# Design review: an antibody Fv against toxin RelG

An arginine stands out on one helical face of toxin RelG, with a tyrosine a turn away and a patch of isoleucines nearby. This face is the site engaged by the antibody Fv reviewed here. All structures and binding changes below are computational predictions, not observations.

Target sequence: MNYTIAIKKQASKALANLSQDSYQKVRDGIRALADNPRPAGCLKLTGREGWRIRIGVYRVIYAIDDSAKKVIILDIGHRKDIYR

Starting design: VH: QVQLVQSGAEVKKPGASVKVSCKAFGYNITDEPVHWVRQAPGQGLEWVGWINPEFDIFKYAQKFQGRVTMTRDTSISTAYMELSRLRSDDTAVYYCARLRRSRDDYGLDVWGQGTMVTVSS VL: DIQMTQSPSSVSASVGDRVTIACRASQDISNYLNWYQQRPGKAPQLLIYAASKLESGVPSRFSGSGSGTDFTLTINSLQPEDFATYYCQQNAYQTQTFGGGTKLEIK

Predicted complex (target, then binder):
């Protein structure tokens, strides 16, 4: 049962600025959410809407709309930058 | 066989817009990013920008910000580049190229034949 | 943005010669450096990726070396079909940057 992936402008900008290796890893992890939007290691965020997964040194913040079968990528950040 | 086929040559006046198409054959255009590179007569290669057709992610060279738009129609395996407010120094051959993904290595391995865009009064 | 400086801008050589072309990046790009060949009137073609790996179908007389900021393309025993323009290109980031090109001409 496949979800569609939408990427918000902030996350799209972050992807476009990654190194080639990081882009490939993060893109593959995002693509996998279409098959399973709640993979092992995902966390539901507290204090805001959404979910988080970790791909290497990056964290991807996303929303799940089960009724529309849609995953919405909200933000992508380096682990260090998340403390800012 | 993997191939990128571009739309035909264009002659435009200053101030007009041009939209160049790039149709993928032999693979799904959503598999790999499409880059646009131009070459003015007698000059070197100049990167214009790229689009990831799968997710509609794009980035443009700073020189082209505000004048270029890269889009796609995945149903016909086609990427597009539109350049607006044309001026004479936009005269160039515009190439699309696929960025091949391998494990740790990337290269523009398939190039379209090029589209000559001539901007003259 | 990463600047790519290519030298020389042109070189004259004879069939059978060995030719070396240099490319320098403004910052460390590890081995994320590609080389392209462009024959007159044709689209560029990928020759070498990852600084030193030959693309399928490229003759073994082509070789690439270097890492970090300094890279070299070498053509051993130059052939008539090798007279073309050569471009380096950094590929460490999504933004692509090409060198200015080196035109290899028949002497």
């Amino acid at each position: 049962m496949n979800y569609t992936i939408a990427i918000k402008k902030q996350a799209s900008k972050a992807l476009a600025n990654l190194s080639q290796d990081s882009y490939q890893k993060v893109r593959d992890g995002i693509r996998a959410l279409a098959d399973n939007p709640r993979p092992a290691g995902c966390l539901k965020l507290t204090g805001r809407e959404g979910w988080r997964i970790r791909i290497g040194v990056y964290r991807v913040i996303y929303a799940i709309d089960d009724s529309a079968k849609k995953v919405i990528i909200l933000d992508i950040g380096h682990r260090k930058d998340i403390y800012r | 066989q993997v191939q990128l086929v571009q739309s035909g040559a264009e002659v435009k006046k200053p101030g007009a817009s041009v939209k160049v198409s790039c149709k993928a054959f032999g693979y799904n255009i959503t598999d790999e990013p499409v880059h646009w590179v131009r070459q003015a007569p007698g000059q070197g290669l100049e990167w214009v920008g790229w689009i990831n057709p799968e997710f509609d992610i794009f980035k443009y060279a700073q020189k082209f910000q505000g004048r270029v738009t890269m889009t796609r129609d995945t149903s016909i395996s086609t990427a597009y580049m539109e350049l607006s407010r044309l001026r004479s120094d936009d005269t160039a051959v515009y190439y699309c190229a696929r960025l091949r993904r391998s494990r740790d290595d990337y290269g523009l391995d398939v190039w379209g034949q090029g589209t000559m865009v001539t901007v003259s009064s | 943005d990463i600047q790519m400086t290519q030298s020389p801008s042109s070189v004259s050589a004879s069939v059978g010669d060995r030719v070396t072309i240099a490319c320098r990046a403004s910052q460390d790009i590890s081995n994320y450096l590609n080389w392209y060949q462009q024959r007159p009137g044709k689209a560029p073609q990928l020759l070498i990726y990852a600084a030193s790996k030959l693309e399928s179908g490229v003759p073994s007389r082509f070789s690439g070396s270097g890492s970090g900021t300094d890279f070299t393309l070498t053509i051993n025993s130059l052939q008539p079909e090798d007279f073309a323009t050569y471009y380096c290109q950094q590929n460490a980031y999504q933004t692509q940057t090409f060198g200015g090109g080196t035109k290899l001409e028949i002497k």

Numbering runs sequentially along each chain and follows no antibody scheme. Binder residues carry the label VH or VL, and residues without a chain label belong to RelG. Each design is built on the current lead and compared with it, beginning with the starting Fv.

## 1. VH F55R

The predicted affinity class for VH F55R is compromised. In the current lead, VH Phe55 of CDR-H2 rests against Ile5 and Ile7 on a target strand, and against Arg27. The arginine variant cannot be placed reliably, so its contacts are unknown. A charged group is probably a poor substitute for a nonpolar ring beside these isoleucines. The starting design remains the lead.

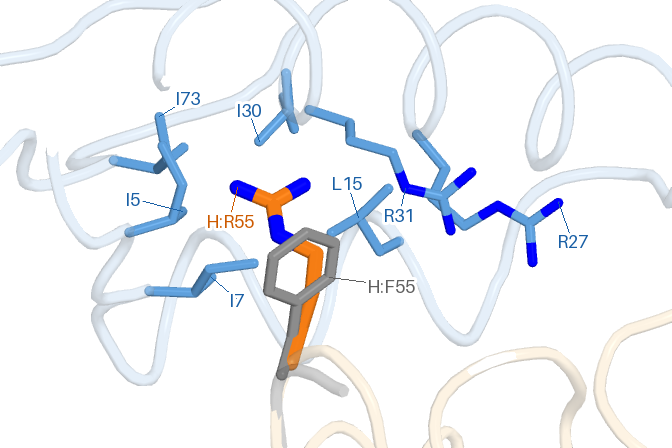
VH F55R is laid onto the lead's pose near target Ile5, Ile7, Arg27 and Arg31, with the old side chain gray, the new one orange and target residues blue. Dashes in these pictures mark polar contacts in a single prediction; only those that persist from model to model count as bonds in the text.

## 2. VH Y106S

Given VH Y106S, modelled binding to RelG drops. VH Tyr106 in CDR-H3 lies against Gln20 and Gln24 and hydrogen bonds to the latter. No dependable pose emerges for the variant, but serine is likely too small to cover the helix surface that the ring spans. The replacement is set aside.

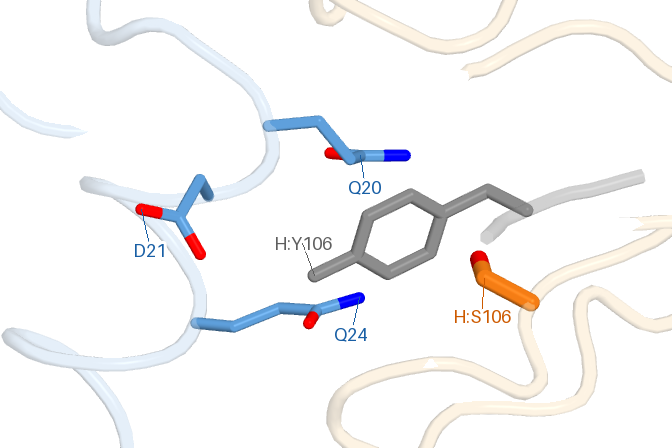
VH Y106S is shown with target Gln20, Asp21 and Gln24.

## 3. VH R101P

Variant VH R101P gives a predicted affinity loss. VH Arg101 in CDR-H3 has a mixed role: it sits near the like charges of Arg27 and Arg31, yet packs against Gln24 and Arg27 and forms a salt bridge with Asp28. Proline would relieve the repulsion, but it cannot form that bridge and may distort the loop. With the variant's pose uncertain, these possible costs cannot be separated. The lead keeps its arginine.

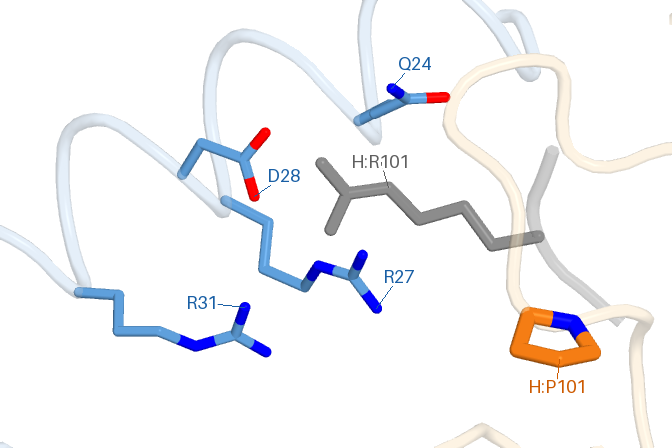
VH R101P is superimposed on the lead's pose beside target Gln24, Arg27, Asp28 and Arg31.

## 4. VH F55Y

VH F55Y is expected to weaken binding. The replacement adds only a hydroxyl to the ring that meets Ile5, Ile7 and Arg27, and the resulting contacts are unresolved. Taken with the arginine result, this suggests that the isoleucine patch accommodates polar groups poorly, even on an aromatic ring. Phenylalanine stays.

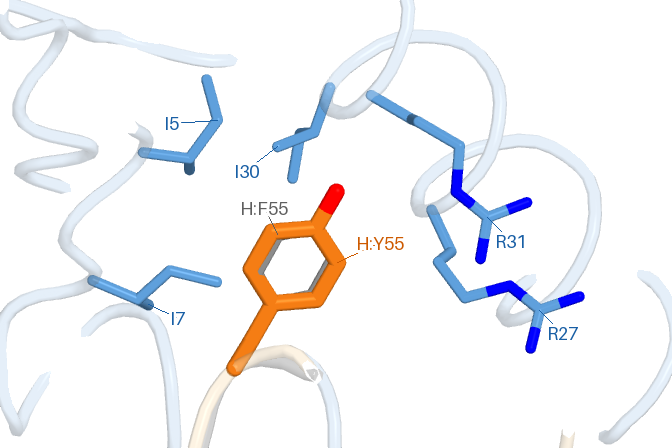
VH F55Y is overlaid on the lead's pose among target Ile5, Ile7, Arg27, Ile30 and Arg31.

## 5. VH E32H

Once VH E32H is in the sequence, computed affinity is lower. VH Glu32 in CDR-H1 has no persistent target contact in the current lead, and the histidine variant has no trustworthy pose, so contacts do not explain the result. One possibility is that negative charge here helps at a distance, given the target's nearby arginines. The lead is unchanged.

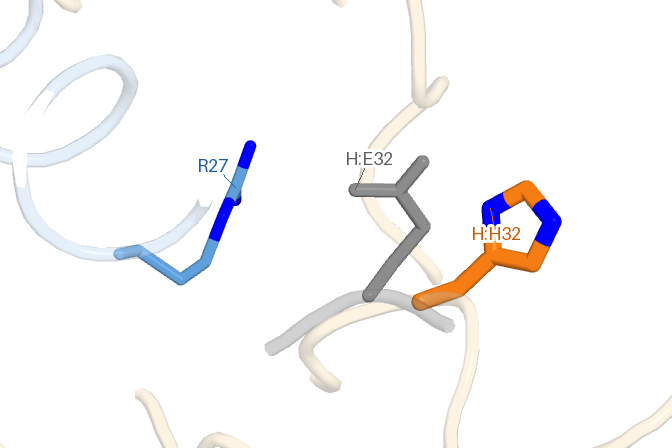
VH E32H is shown with target Arg27.

## 6. VH I57V and VL Q94I

For VH I57V with VL Q94I, predicted affinity is improved. VH Ile57 in CDR-H2 touches Ile7, Ser12, Leu15 and Ala16, whereas the shorter valine retains only Ser12 and Leu15. In CDR-L3, VL Ile94 meets Ala16 and Tyr23 as the glutamine does, but offers them a nonpolar surface that may suit them better.

Elsewhere, VH Glu32 gains a salt bridge with Arg27 and VH Phe55 reaches Ile30, which suggests a small resettling of the interface. Neither replacement can be credited alone. Both are carried forward in the new lead.

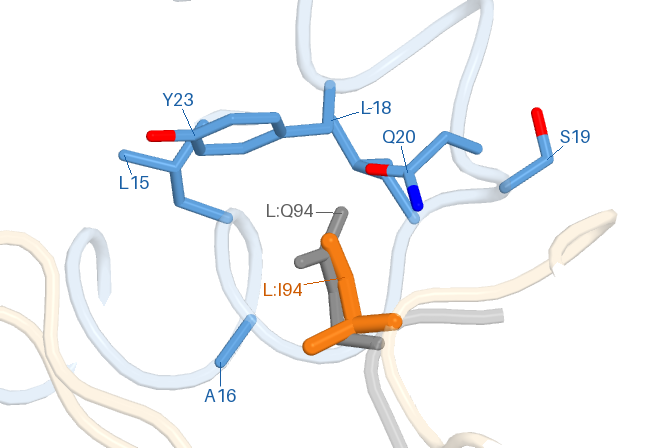
VL Q94I is shown with target residues including Ala16, Gln20 and Tyr23.

## 7. VH Y106Q

With VH Y106Q, predicted binding drops sharply. In the current lead, VH Tyr106 still covers Gln20 and Gln24, and its hydrogen bond now goes to Asp21. The variant's geometry is unsettled. Glutamine, like serine, can form hydrogen bonds, so the two losses point to the broad ring as the likely missing feature. The replacement is not kept.

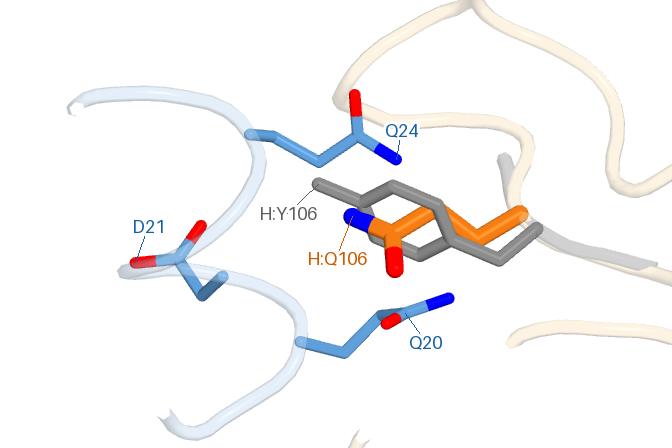
VH Y106Q appears beside target Gln20, Asp21 and Gln24.

## 8. VH T30N

Variant VH T30N shows a loss in computed affinity. VH Thr30 in CDR-H1 only grazes Arg31, and the asparagine variant cannot be positioned with confidence. So marginal a contact offers no clear explanation. The lead retains threonine.

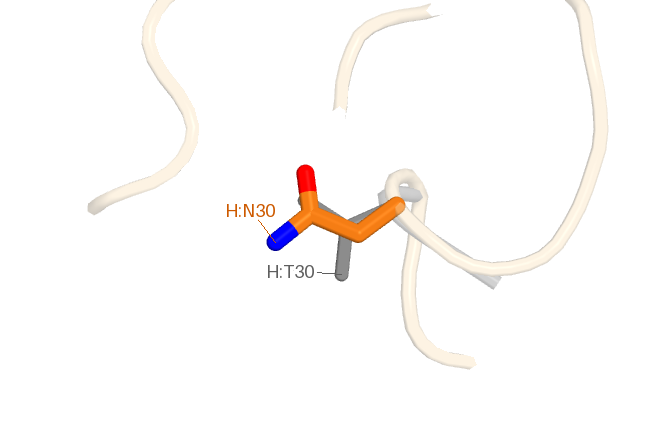
VH T30N is shown with no target residue close enough to be drawn.

## 9. VH E32Q and VH F58I

Together, VH E32Q and VH F58I are expected to weaken binding. Neutral VH Gln32 gives up the glutamate's salt bridge with Arg27 and finds no lasting contact in return. VH position 58, in CDR-H2, just brushes Ala16 with either side chain, while neighbouring VH Val57 loses its contact with Ser12. The missing charge is a plausible cause, consistent with VH E32H, but this pair does not isolate it. Neither replacement goes forward.

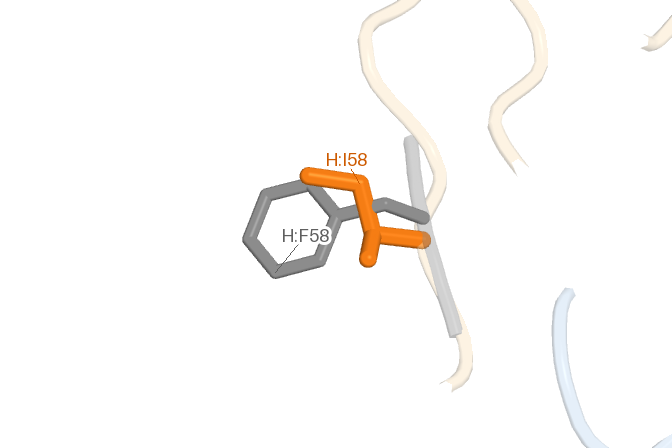
VH F58I is shown without target residues, as none lies near enough to draw.

## 10. VH K59N and VL Y93A

Once VH K59N and VL Y93A are in place, predicted affinity is far lower. VH Lys59 in CDR-H2 lies against Ala16 and hydrogen bonds to Asn17, while VL Tyr93 in CDR-L3 rests on Ser19. The variant yields no reliable structure. Both new side chains are shorter and may fall short of these partners, though the share due to each is unknown. The current lead stands.

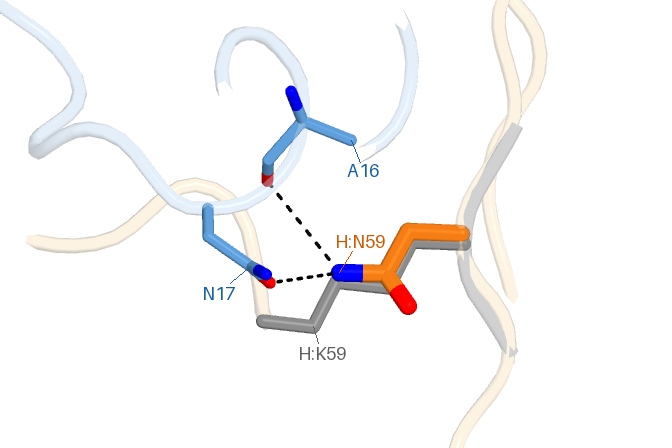
VH K59N is shown with target Ala16 and Asn17.

## 11. VH N52D

Modelled affinity for VH N52D is greatly improved. VH Asn52 in CDR-H2 hydrogen bonds to Tyr23. Aspartate preserves that bond, packs against Tyr23 and Arg27, and adds a salt bridge with Arg27. Its shape is almost that of asparagine, so the gain probably comes from adding a complementary charge where the side chain already fits.

The other partners of Arg27 also shift. It gains a hydrogen bond with the backbone of VH Thr30 and a salt bridge with VH Glu54, and loses its bridge with VH Glu32. This design becomes the lead.

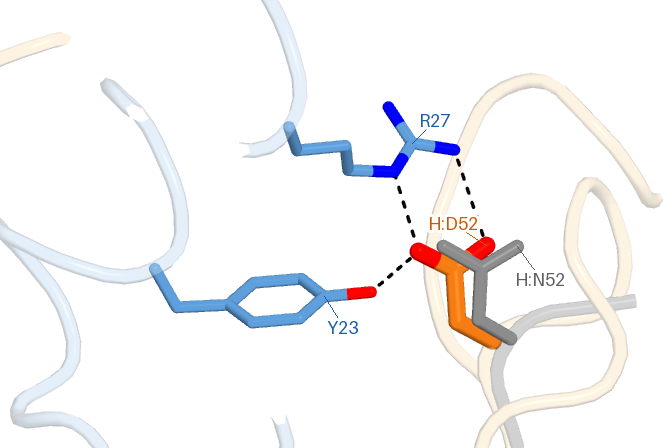
VH N52D is shown with target Tyr23 and Arg27.

## 12. VH S102R

Given VH S102R, computed binding stays about level. Neither serine nor arginine at this CDR-H3 position holds a steady contact with RelG, which may be why so different a side chain is tolerated. VH Lys59 picks up a hydrogen bond to the backbone of Ala16, without evident benefit. The lead keeps serine.

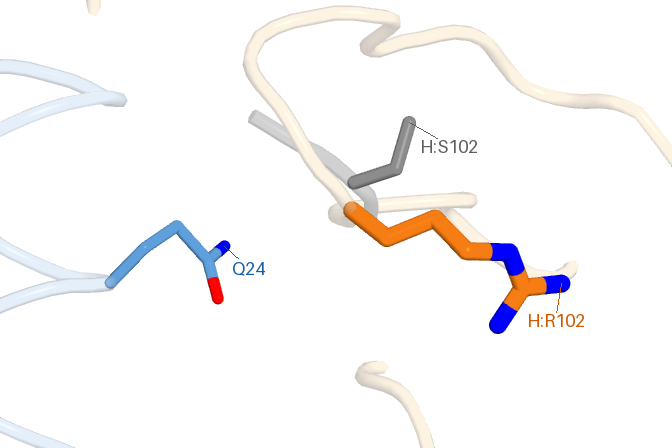
VH S102R is shown with target Gln24.

## 13. VH P33D

Variant VH P33D brings a predicted affinity gain. VH Pro33 in CDR-H1 makes no sustained target contact, whereas aspartate hydrogen bonds to Gln24 and forms a salt bridge with Arg27. The backbone bond between VH Thr30 and Arg27 disappears, but the new interactions appear to outweigh it. An arginine's guanidinium group can engage more than one carboxylate, which may let VH Asp33 and VH Asp52 share it. The replacement joins the lead.

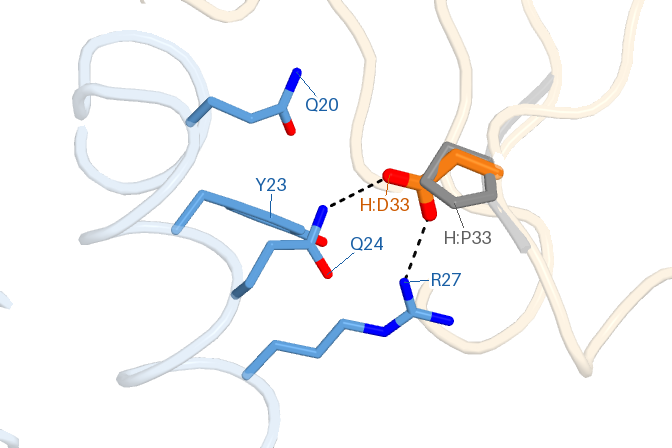
VH P33D is shown with target Gln20, Tyr23, Gln24 and Arg27.

## 14. VH F55L

VH F55L is expected to leave binding much as it is. Leucine keeps the phenylalanine's contacts with Ile5, Ile7 and Arg27 but loses those with Ile30 and Arg31. Set beside the arginine and tyrosine results on the starting design, this suggests that nonpolar character matters more here than aromaticity. The lead retains phenylalanine.

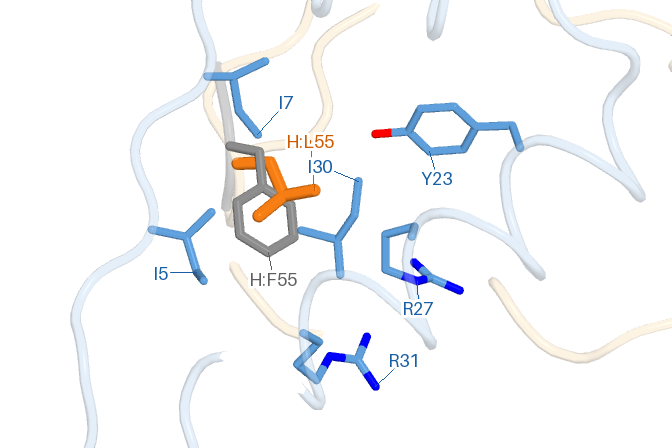
VH F55L is shown among target Ile5, Ile7, Tyr23, Arg27, Ile30 and Arg31.

## 15. VH Y106F and VL Y32F

Once VH Y106F and VL Y32F are in the sequence, predicted affinity is essentially unchanged. Both tyrosines touch Asp21 and hydrogen bond to it. VH Phe106 leaves Asp21 but still covers Gln20 and Gln24, while VL Phe32 in CDR-L1 has no stable target contact. VH Asp33 also loses its hydrogen bond to Gln24.

The bonds to Asp21 therefore seem to add little, perhaps because water can satisfy the same groups. The result also fits the inference that the ring is what counts at VH position 106. Neither replacement is adopted.

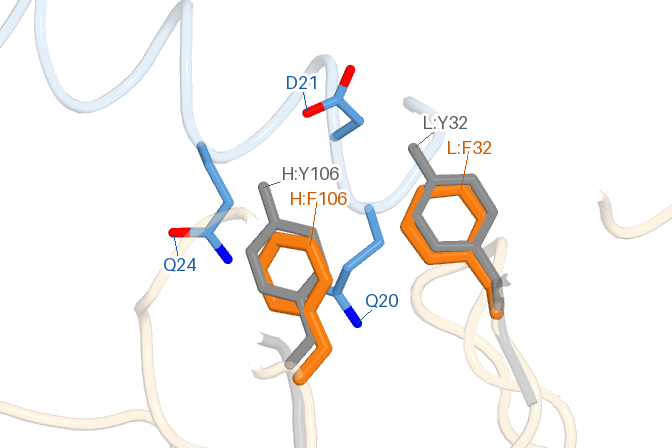
VH Y106F and VL Y32F are shown with target Gln20, Asp21 and Gln24.

## The final lead

The best design overall is design 13, which carries VH P33D, VH N52D, VH I57V and VL Q94I. Its predicted binding is far better than that of the starting Fv, and its interface is modelled with confidence.

Final sequence: VH: QVQLVQSGAEVKKPGASVKVSCKAFGYNITDEDVHWVRQAPGQGLEWVGWIDPEFDVFKYAQKFQGRVTMTRDTSISTAYMELSRLRSDDTAVYYCARLRRSRDDYGLDVWGQGTMVTVSS VL: DIQMTQSPSSVSASVGDRVTIACRASQDISNYLNWYQQRPGKAPQLLIYAASKLESGVPSRFSGSGSGTDFTLTINSLQPEDFATYYCQQNAYITQTFGGGTKLEIK

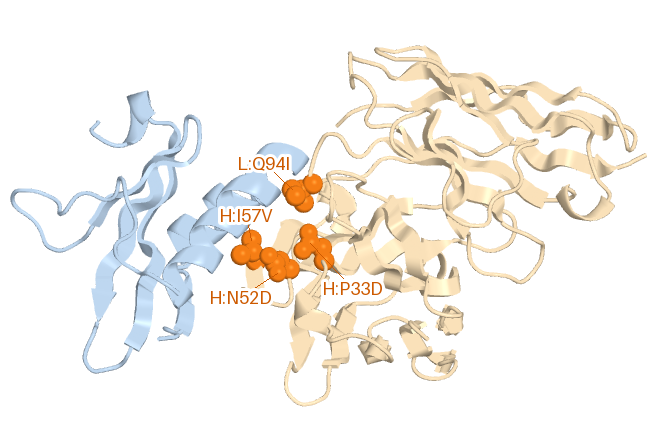
The whole final complex is shown with RelG pale blue, the Fv pale orange and the side chains that differ from the start as orange spheres.

## What RelG wants from a binder

Above all, the predictions favor short acidic side chains around Arg27. VH Asp52 pairs with it while holding Tyr23, and VH Asp33 pairs with it while reaching Gln24. VH Glu54 extends this acidic surface to Arg31. Both designs that remove the charge of VH Glu32 fare worse, although one also carries another replacement. Charge alone is an incomplete guide, since exchanging VH Arg101 for proline is also unfavorable.

Nonpolar and aromatic packing surrounds that centre. The predictions favor phenylalanine or leucine at VH position 55 against Ile5 and Ile7, and an aromatic ring at VH position 106 across Gln20 and Gln24. VH Val57 and VL Ile94 are favored as a pair. VH Trp50 against Ala16 and Tyr23, and the backbone bond from VL Ala92 to Gln20, are present in both the starting and final designs, but neither position is tested.

The changes to avoid, by these predictions, are polar or charged groups at VH position 55, smaller polar residues at VH position 106, asparagine at VH position 30, and shortening VH Lys59 and VL Tyr93 together. There appears to be more freedom at VH position 102 and in the tyrosine hydroxyls that face Asp21.